# Side-chain replacements in a minibinder against a CheW-like protein

The target is a CheW-like domain-containing protein from Pseudomonadota.

Target sequence: MANDIRAVLIPIETDRKLLLPNAMVAEVMAMRSVDDSDVDEDWILGTVLWRGWDIPLIDYGLLTGYQNDEPTALASTDNIAVLKCINHPEDLPYFAVLSRGIPKLQLVSRGDIQLHEEKDVNHHAIASLVSIEDEMADIPNMNYLETQLISLIGEPA

Starting binder: QNFFGLTPAQAALMQLLAYIVADPKDKGKSDEKITKEARRLYGKNFNLTDEQMEKLIEYVFFFLRSR

All structures and effects on binding described here are computed, not measured.

## L41Y

L41Y, in the binder's second helix, is predicted to weaken binding. Leucine rests against target S128, and tyrosine also reaches target L115. However, binder E37 loses L115, and binder N45 and S66 each lose a hydrogen bond. The ring may be too bulky to fit without disturbing its neighbors. The starting design remains the incumbent.

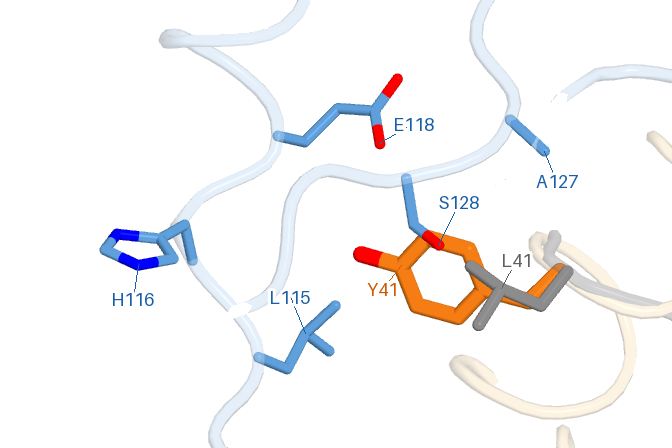
L41Y near target L115, A127 and S128, with the old side chain gray, the new one orange and target residues blue. Each close-up shows one of several predicted models, with close polar atoms joined by dashes; the text follows the consensus of the predictions, so the two can differ.

## L13K

The L13K mutant is expected to be a much weaker binder. In the first helix, leucine covers target P21 and M24, whereas lysine leaves the complex without a reliable pose. Placing a charge on this nonpolar patch is probably costly.

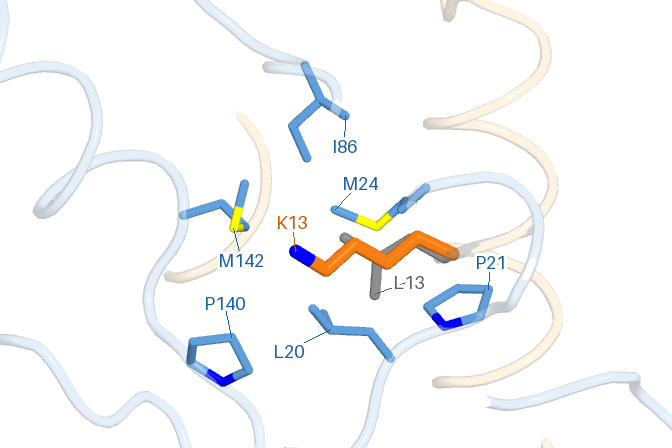
L13K, overlaid on the incumbent's pose, near target P21 and M24.

## L41F

Replacing L41 with phenylalanine is predicted to weaken binding. Like tyrosine, it spans target L115 and S128. Binder K44 gains a salt bridge to target E118, but binder E37 again loses L115, and N47 and S66 lose hydrogen bonds. Since both rings fare poorly, their bulk is a likelier cause than tyrosine's hydroxyl.

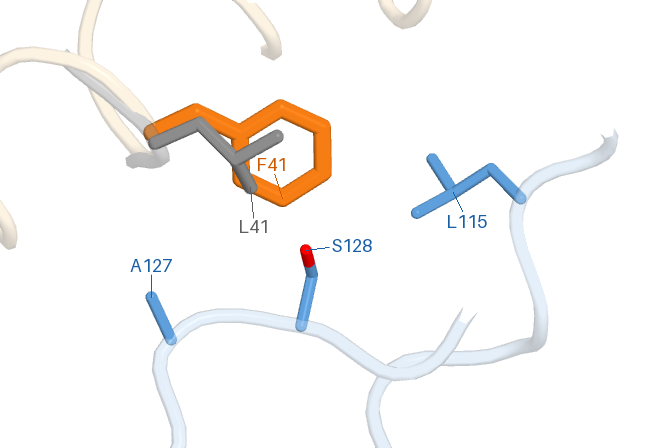
L41F beside target L115, A127 and S128.

## L16Y

L16Y is predicted to weaken binding sharply. This first-helix leucine sits against target I5, L20 and P21. Tyrosine adds target L19, I113 and I139, with a hydrogen bond to the L19 backbone. Yet binder A12, Q15 and Y19 each lose a packing partner, suggesting that the ring wedges the helix away from its seat.

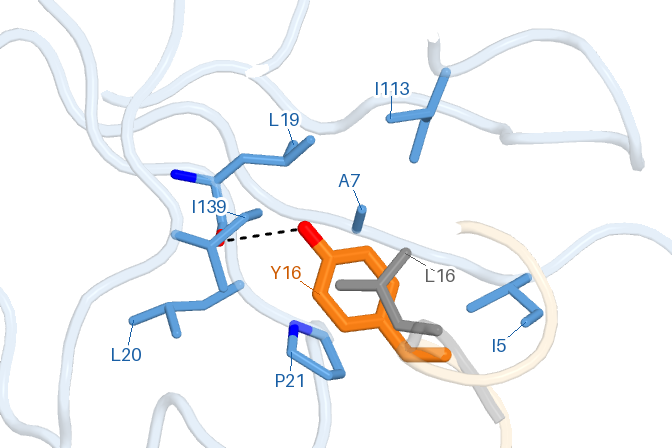
L16Y among target I5, L19, L20, P21, I113 and I139.

## L41T

With L41T, the design is expected to be a weaker binder. The short, polar threonine only grazes target S128, and binder N45 and N47 lose hydrogen bonds to target M142 and N143. Together with the aromatic mutants, this suggests a site suited to a medium-sized aliphatic side chain.

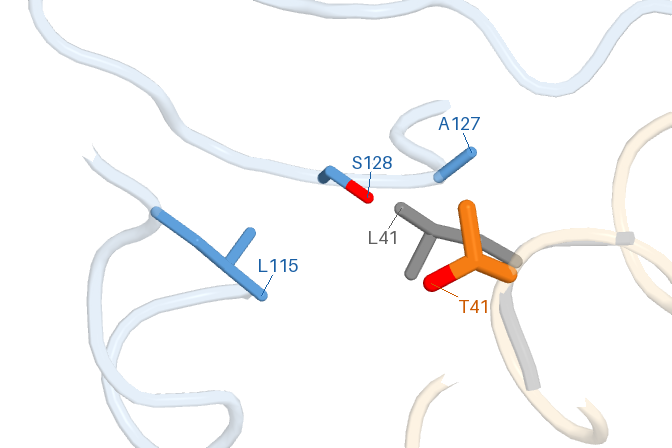
L41T near target L115, A127 and S128.

## L13N, Y19F and K25A

Together, L13N, Y19F and K25A are predicted to weaken binding. Asparagine keeps target M24 but gives up P21. Phenylalanine retains the first-helix tyrosine's packing on target I5 and V108 through R110, but lacks the hydroxyl to bond with the target N3 backbone. In the following loop, A25 and P24 both lose target G111. Any of these losses could contribute.

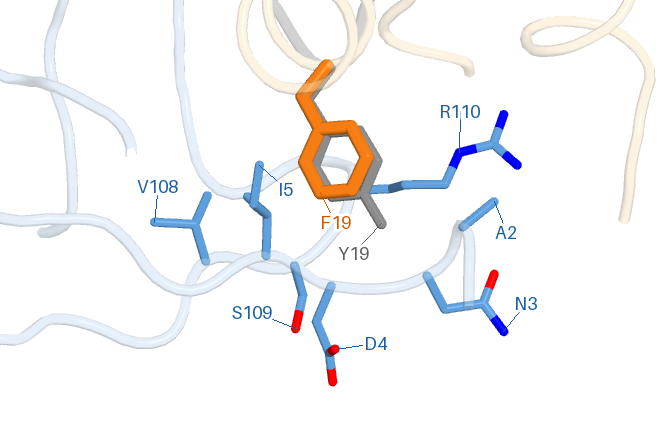
Y19F beside target N3, I5, V108, S109 and R110.

## E37R, R40L and K44L

This second-helix mutant, E37R with R40L and K44L, is expected to be a weaker binder. R37 stays on target L115 and pairs with target E117, while L44 keeps target A127. L40, however, loses arginine's packing and salt bridge with target E118. The new ion pair may not make up for the old one.

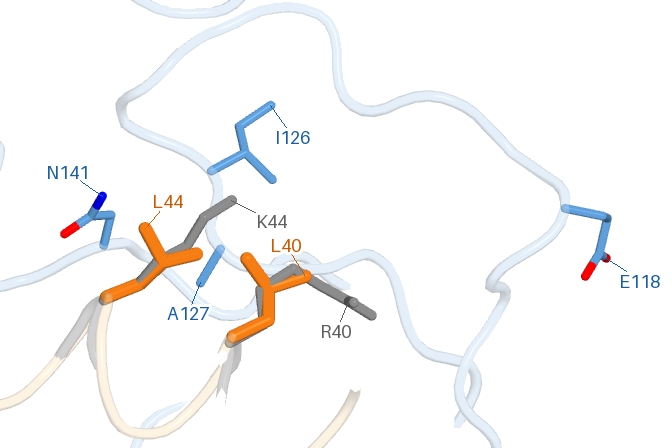
K44L and R40L near target E118, I126 and A127.

## L13I, Y19H and D23E

Combining L13I, Y19H and D23E is predicted to weaken binding. Isoleucine keeps target P21 and M24. Histidine preserves the hydrogen bond to target N3 but no longer reaches target V108. The longer E23 gains a bond to the target L115 backbone, while its loop neighbors P24 and K25 lose contacts. The three effects cannot be separated here.

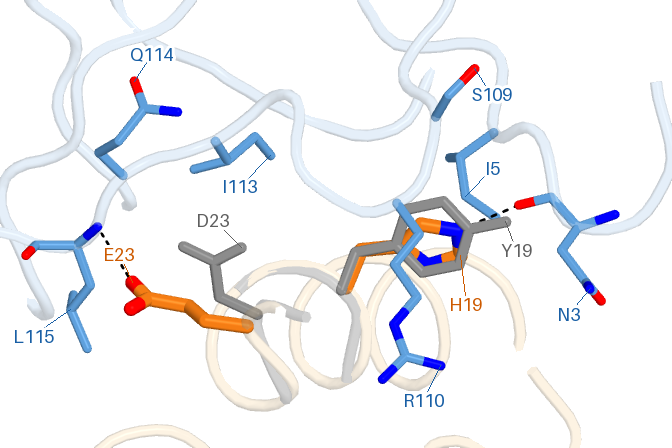
Y19H and D23E near target N3, I5, R110 and L115.

## L17I, S66A and R67D

L17I, S66A and R67D leave predicted binding essentially unchanged, so the incumbent stays. Position 17 loses a faint contact with target I139. At the binder's C-terminus, A66 loses a backbone hydrogen bond to target R110, which residue 67 only skims with either charge. These contacts appear to matter little.

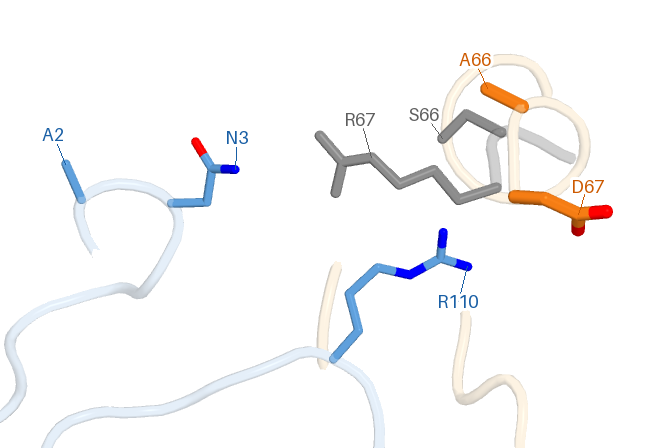
R67D and S66A near target N3 and R110.

## L17K, Y19E and K25I

A much weaker binder is expected from L17K, Y19E and K25I. Of tyrosine's partners, glutamate keeps only target I5. K17 puts a charge near nonpolar target A127 and I139, and I25 loses target G111. Binder D26 gains a salt bridge to target R110, but that seems a poor exchange for the ring's broad packing.

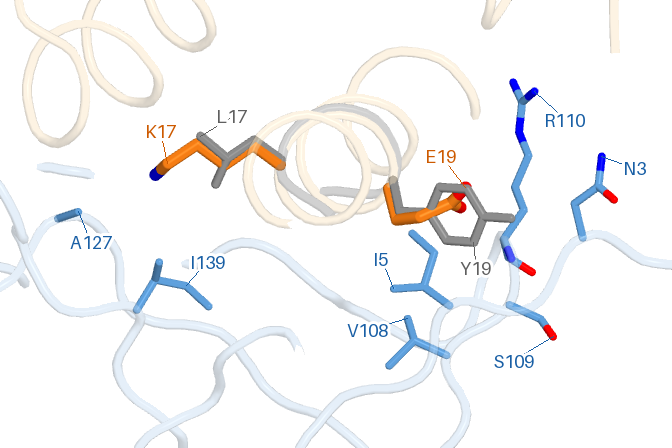
Y19E and L17K near target I5, V108, R110, A127 and I139.

## N45Q

N45Q, at the end of the second helix, is predicted to strengthen binding and becomes the incumbent. Both amides hydrogen-bond to the backbone of target P140 and M142, and the residue's own backbone still bonds to target N87. Nearby, binder K44 gains a bond to the target A127 backbone, and L41 moves from target S128 to L115. The extra methylene may let the helix settle better while keeping its polar anchor.

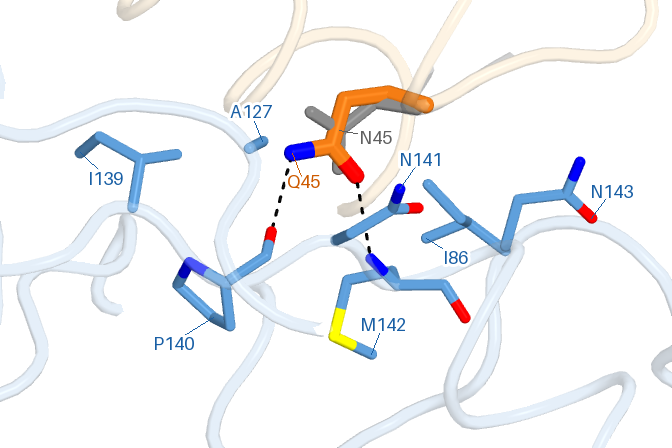
N45Q beside target P140, N141, M142 and N143.

## A9D, F63D and R67Y

Against the new incumbent, A9D, F63D and R67Y are predicted to weaken binding. In the first helix, D9 adds target A23 to alanine's contacts with target M24 and K84. In the third, D63 trades packing and a backbone hydrogen bond with target R110 for a salt bridge. Y67 removes a like charge beside that arginine. The charges look favorable, so the cost may lie in lost aromatic packing or a carboxylate against M24.

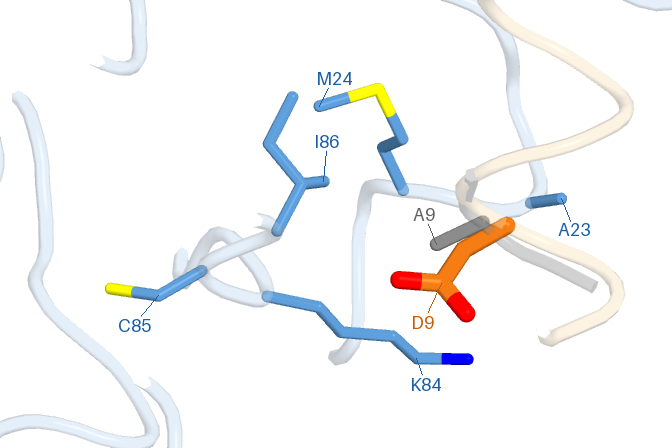
A9D near target A23, M24 and K84.

## L13I

On its own, L13I is expected to give a weaker binder. Both isomers touch target P21 and M24, so the contacts do not explain the result. Isoleucine branches closer to the backbone and may suit the helix or the patch less well.

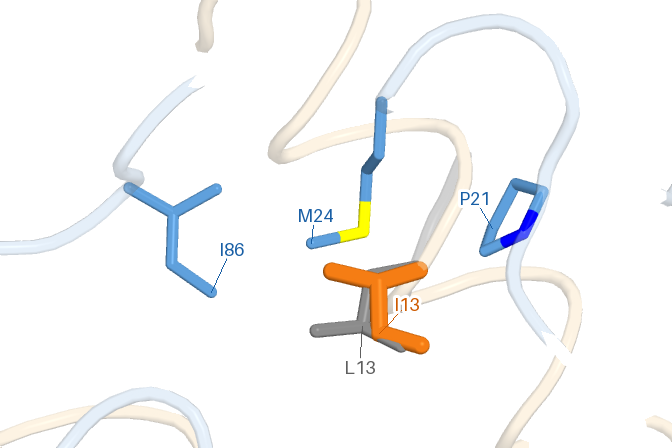
L13I beside target P21, M24 and I86.

## L13R, L16H and L41Q

The mutant carrying L13R, L16H and L41Q is predicted to bind far more weakly, and no dependable pose emerges. Charged or polar groups replace three leucines that cover target I5, L20, P21, M24 and L115. R13 recalls the earlier lysine, although all three replacements could contribute.

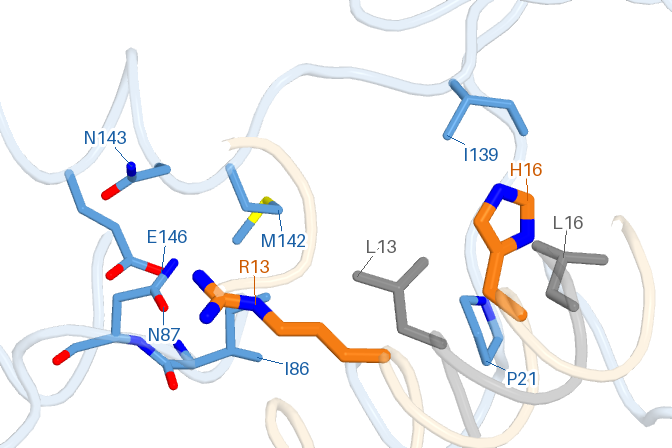
L16H and L13R, overlaid on the incumbent's pose, near target P21, I86, I139 and M142.

## A12S, Q15K and I20V

Three first-helix replacements, A12S, Q15K and I20V, are predicted to strengthen binding and join N45Q in the incumbent. Serine stays against target P21, while lysine largely withdraws from target I5. Valine keeps target I113, L115 and V130 but cedes I139, on which binder L17 now rests. Binder L16 gains target L19, and the A22 backbone bonds to target R110. A smaller residue at 20 may seat the helix more closely, but no mutant tests it alone.

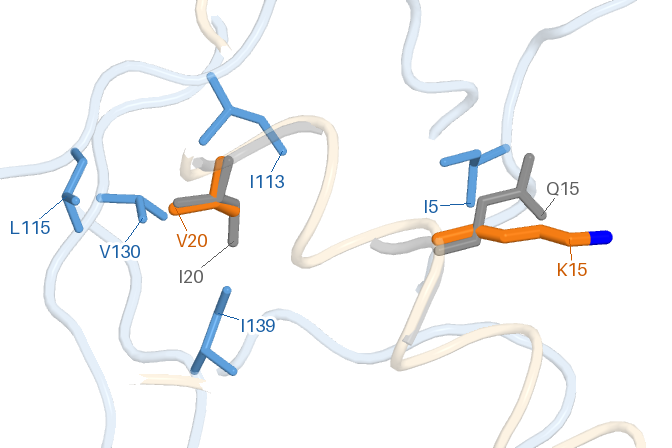
I20V and Q15K near target I5, I113, L115, V130 and I139.

## Y19K, E37N and R40H

Predicted binding weakens greatly with Y19K, E37N and R40H, and the binder's placement becomes uncertain. E37 only brushes target L115 in the incumbent. The likelier costs are losing the ring across target I5 and V108 through R110, and the arginine paired with target E118.

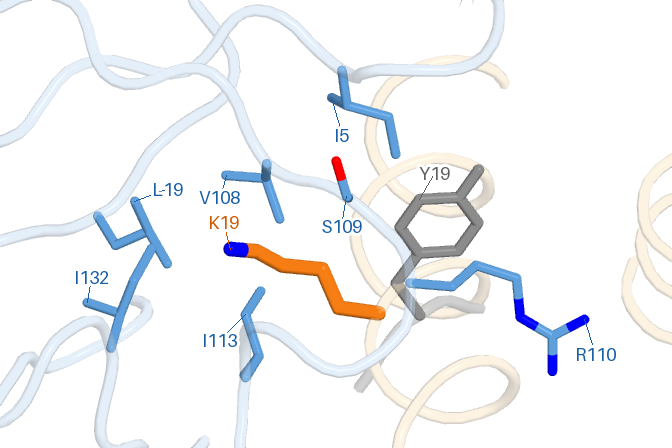
Y19K, overlaid on the incumbent's pose, near target I5, V108, S109 and R110.

## D23R, R40A and F46Y

D23R, R40A and F46Y are expected to make a far weaker binder, and the pose shifts. R23 has no lasting target contact, and A40 abandons target E118. In the loop after the second helix, residue 46 leaves target I86 for A127, hydrogen-bonding to its backbone. Binder A22 and P24 also lose target R110. Which replacement drives the shift is unclear.

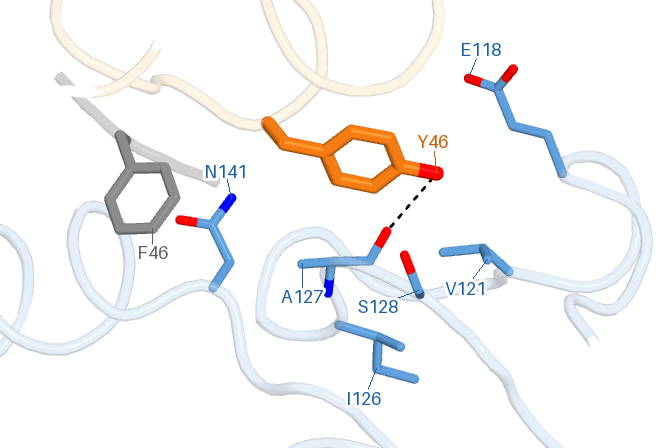
F46Y near target I126, A127 and S128, with the incumbent overlaid on the mutant's pose.

## A9D, K25R and R40M

A9D, K25R and R40M together are predicted to weaken binding. D9 swaps packing on target M24 for a salt bridge with target K84. R25 keeps the hydrogen bond to the target G111 backbone but not the packing. M40 still touches target E118 but cannot pair with its charge, a plausible part of the cost.

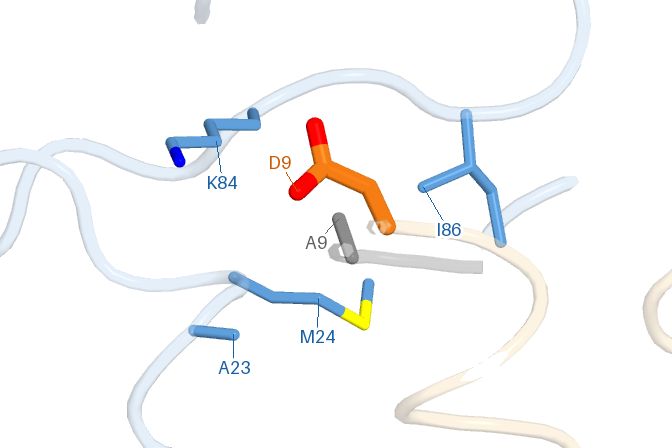
A9D beside target A23, M24, K84 and I86.

## The resulting design

The best design carries A12S, Q15K, I20V and N45Q. It is expected to be a much stronger binder than the start, and its interface is modelled with confidence.

Final sequence: QNFFGLTPAQASLMKLLAYVVADPKDKGKSDEKITKEARRLYGKQFNLTDEQMEKLIEYVFFFLRSR

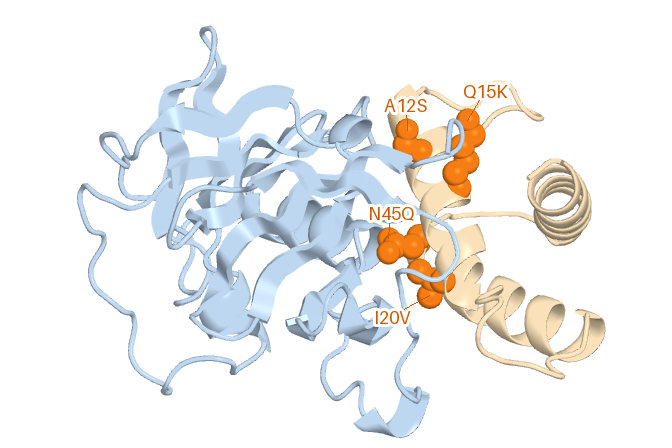
The final complex, with the target pale blue, the binder pale orange and the replaced side chains as orange spheres.

## What the target wants

The predictions favor a closely fitted, nonpolar face on the binder's first helix. Leucine suits position 13, over target P21 and M24, and position 16, against target L19, L20 and P21. Tyrosine at 19 combines broad packing with a hydrogen bond to target N3. Valine at 20 fits target I113, L115 and V130, though its support comes only in combination with S12 and K15.

On the second helix, the models prefer leucine at 41 and glutamine at 45, where the amide meets the backbone of target P140 and M142. Arginine at 40, paired with target E118, and phenylalanine at 46, on target I86, look worth keeping, although neither is tested alone. Positions 66 and 67 appear more tolerant.

The predictions argue against charges at 13 or 19, isoleucine at 13, tyrosine at 16, and either rings or threonine at 41. Extra contacts from a bulkier side chain seem of little use when its neighbors lose theirs.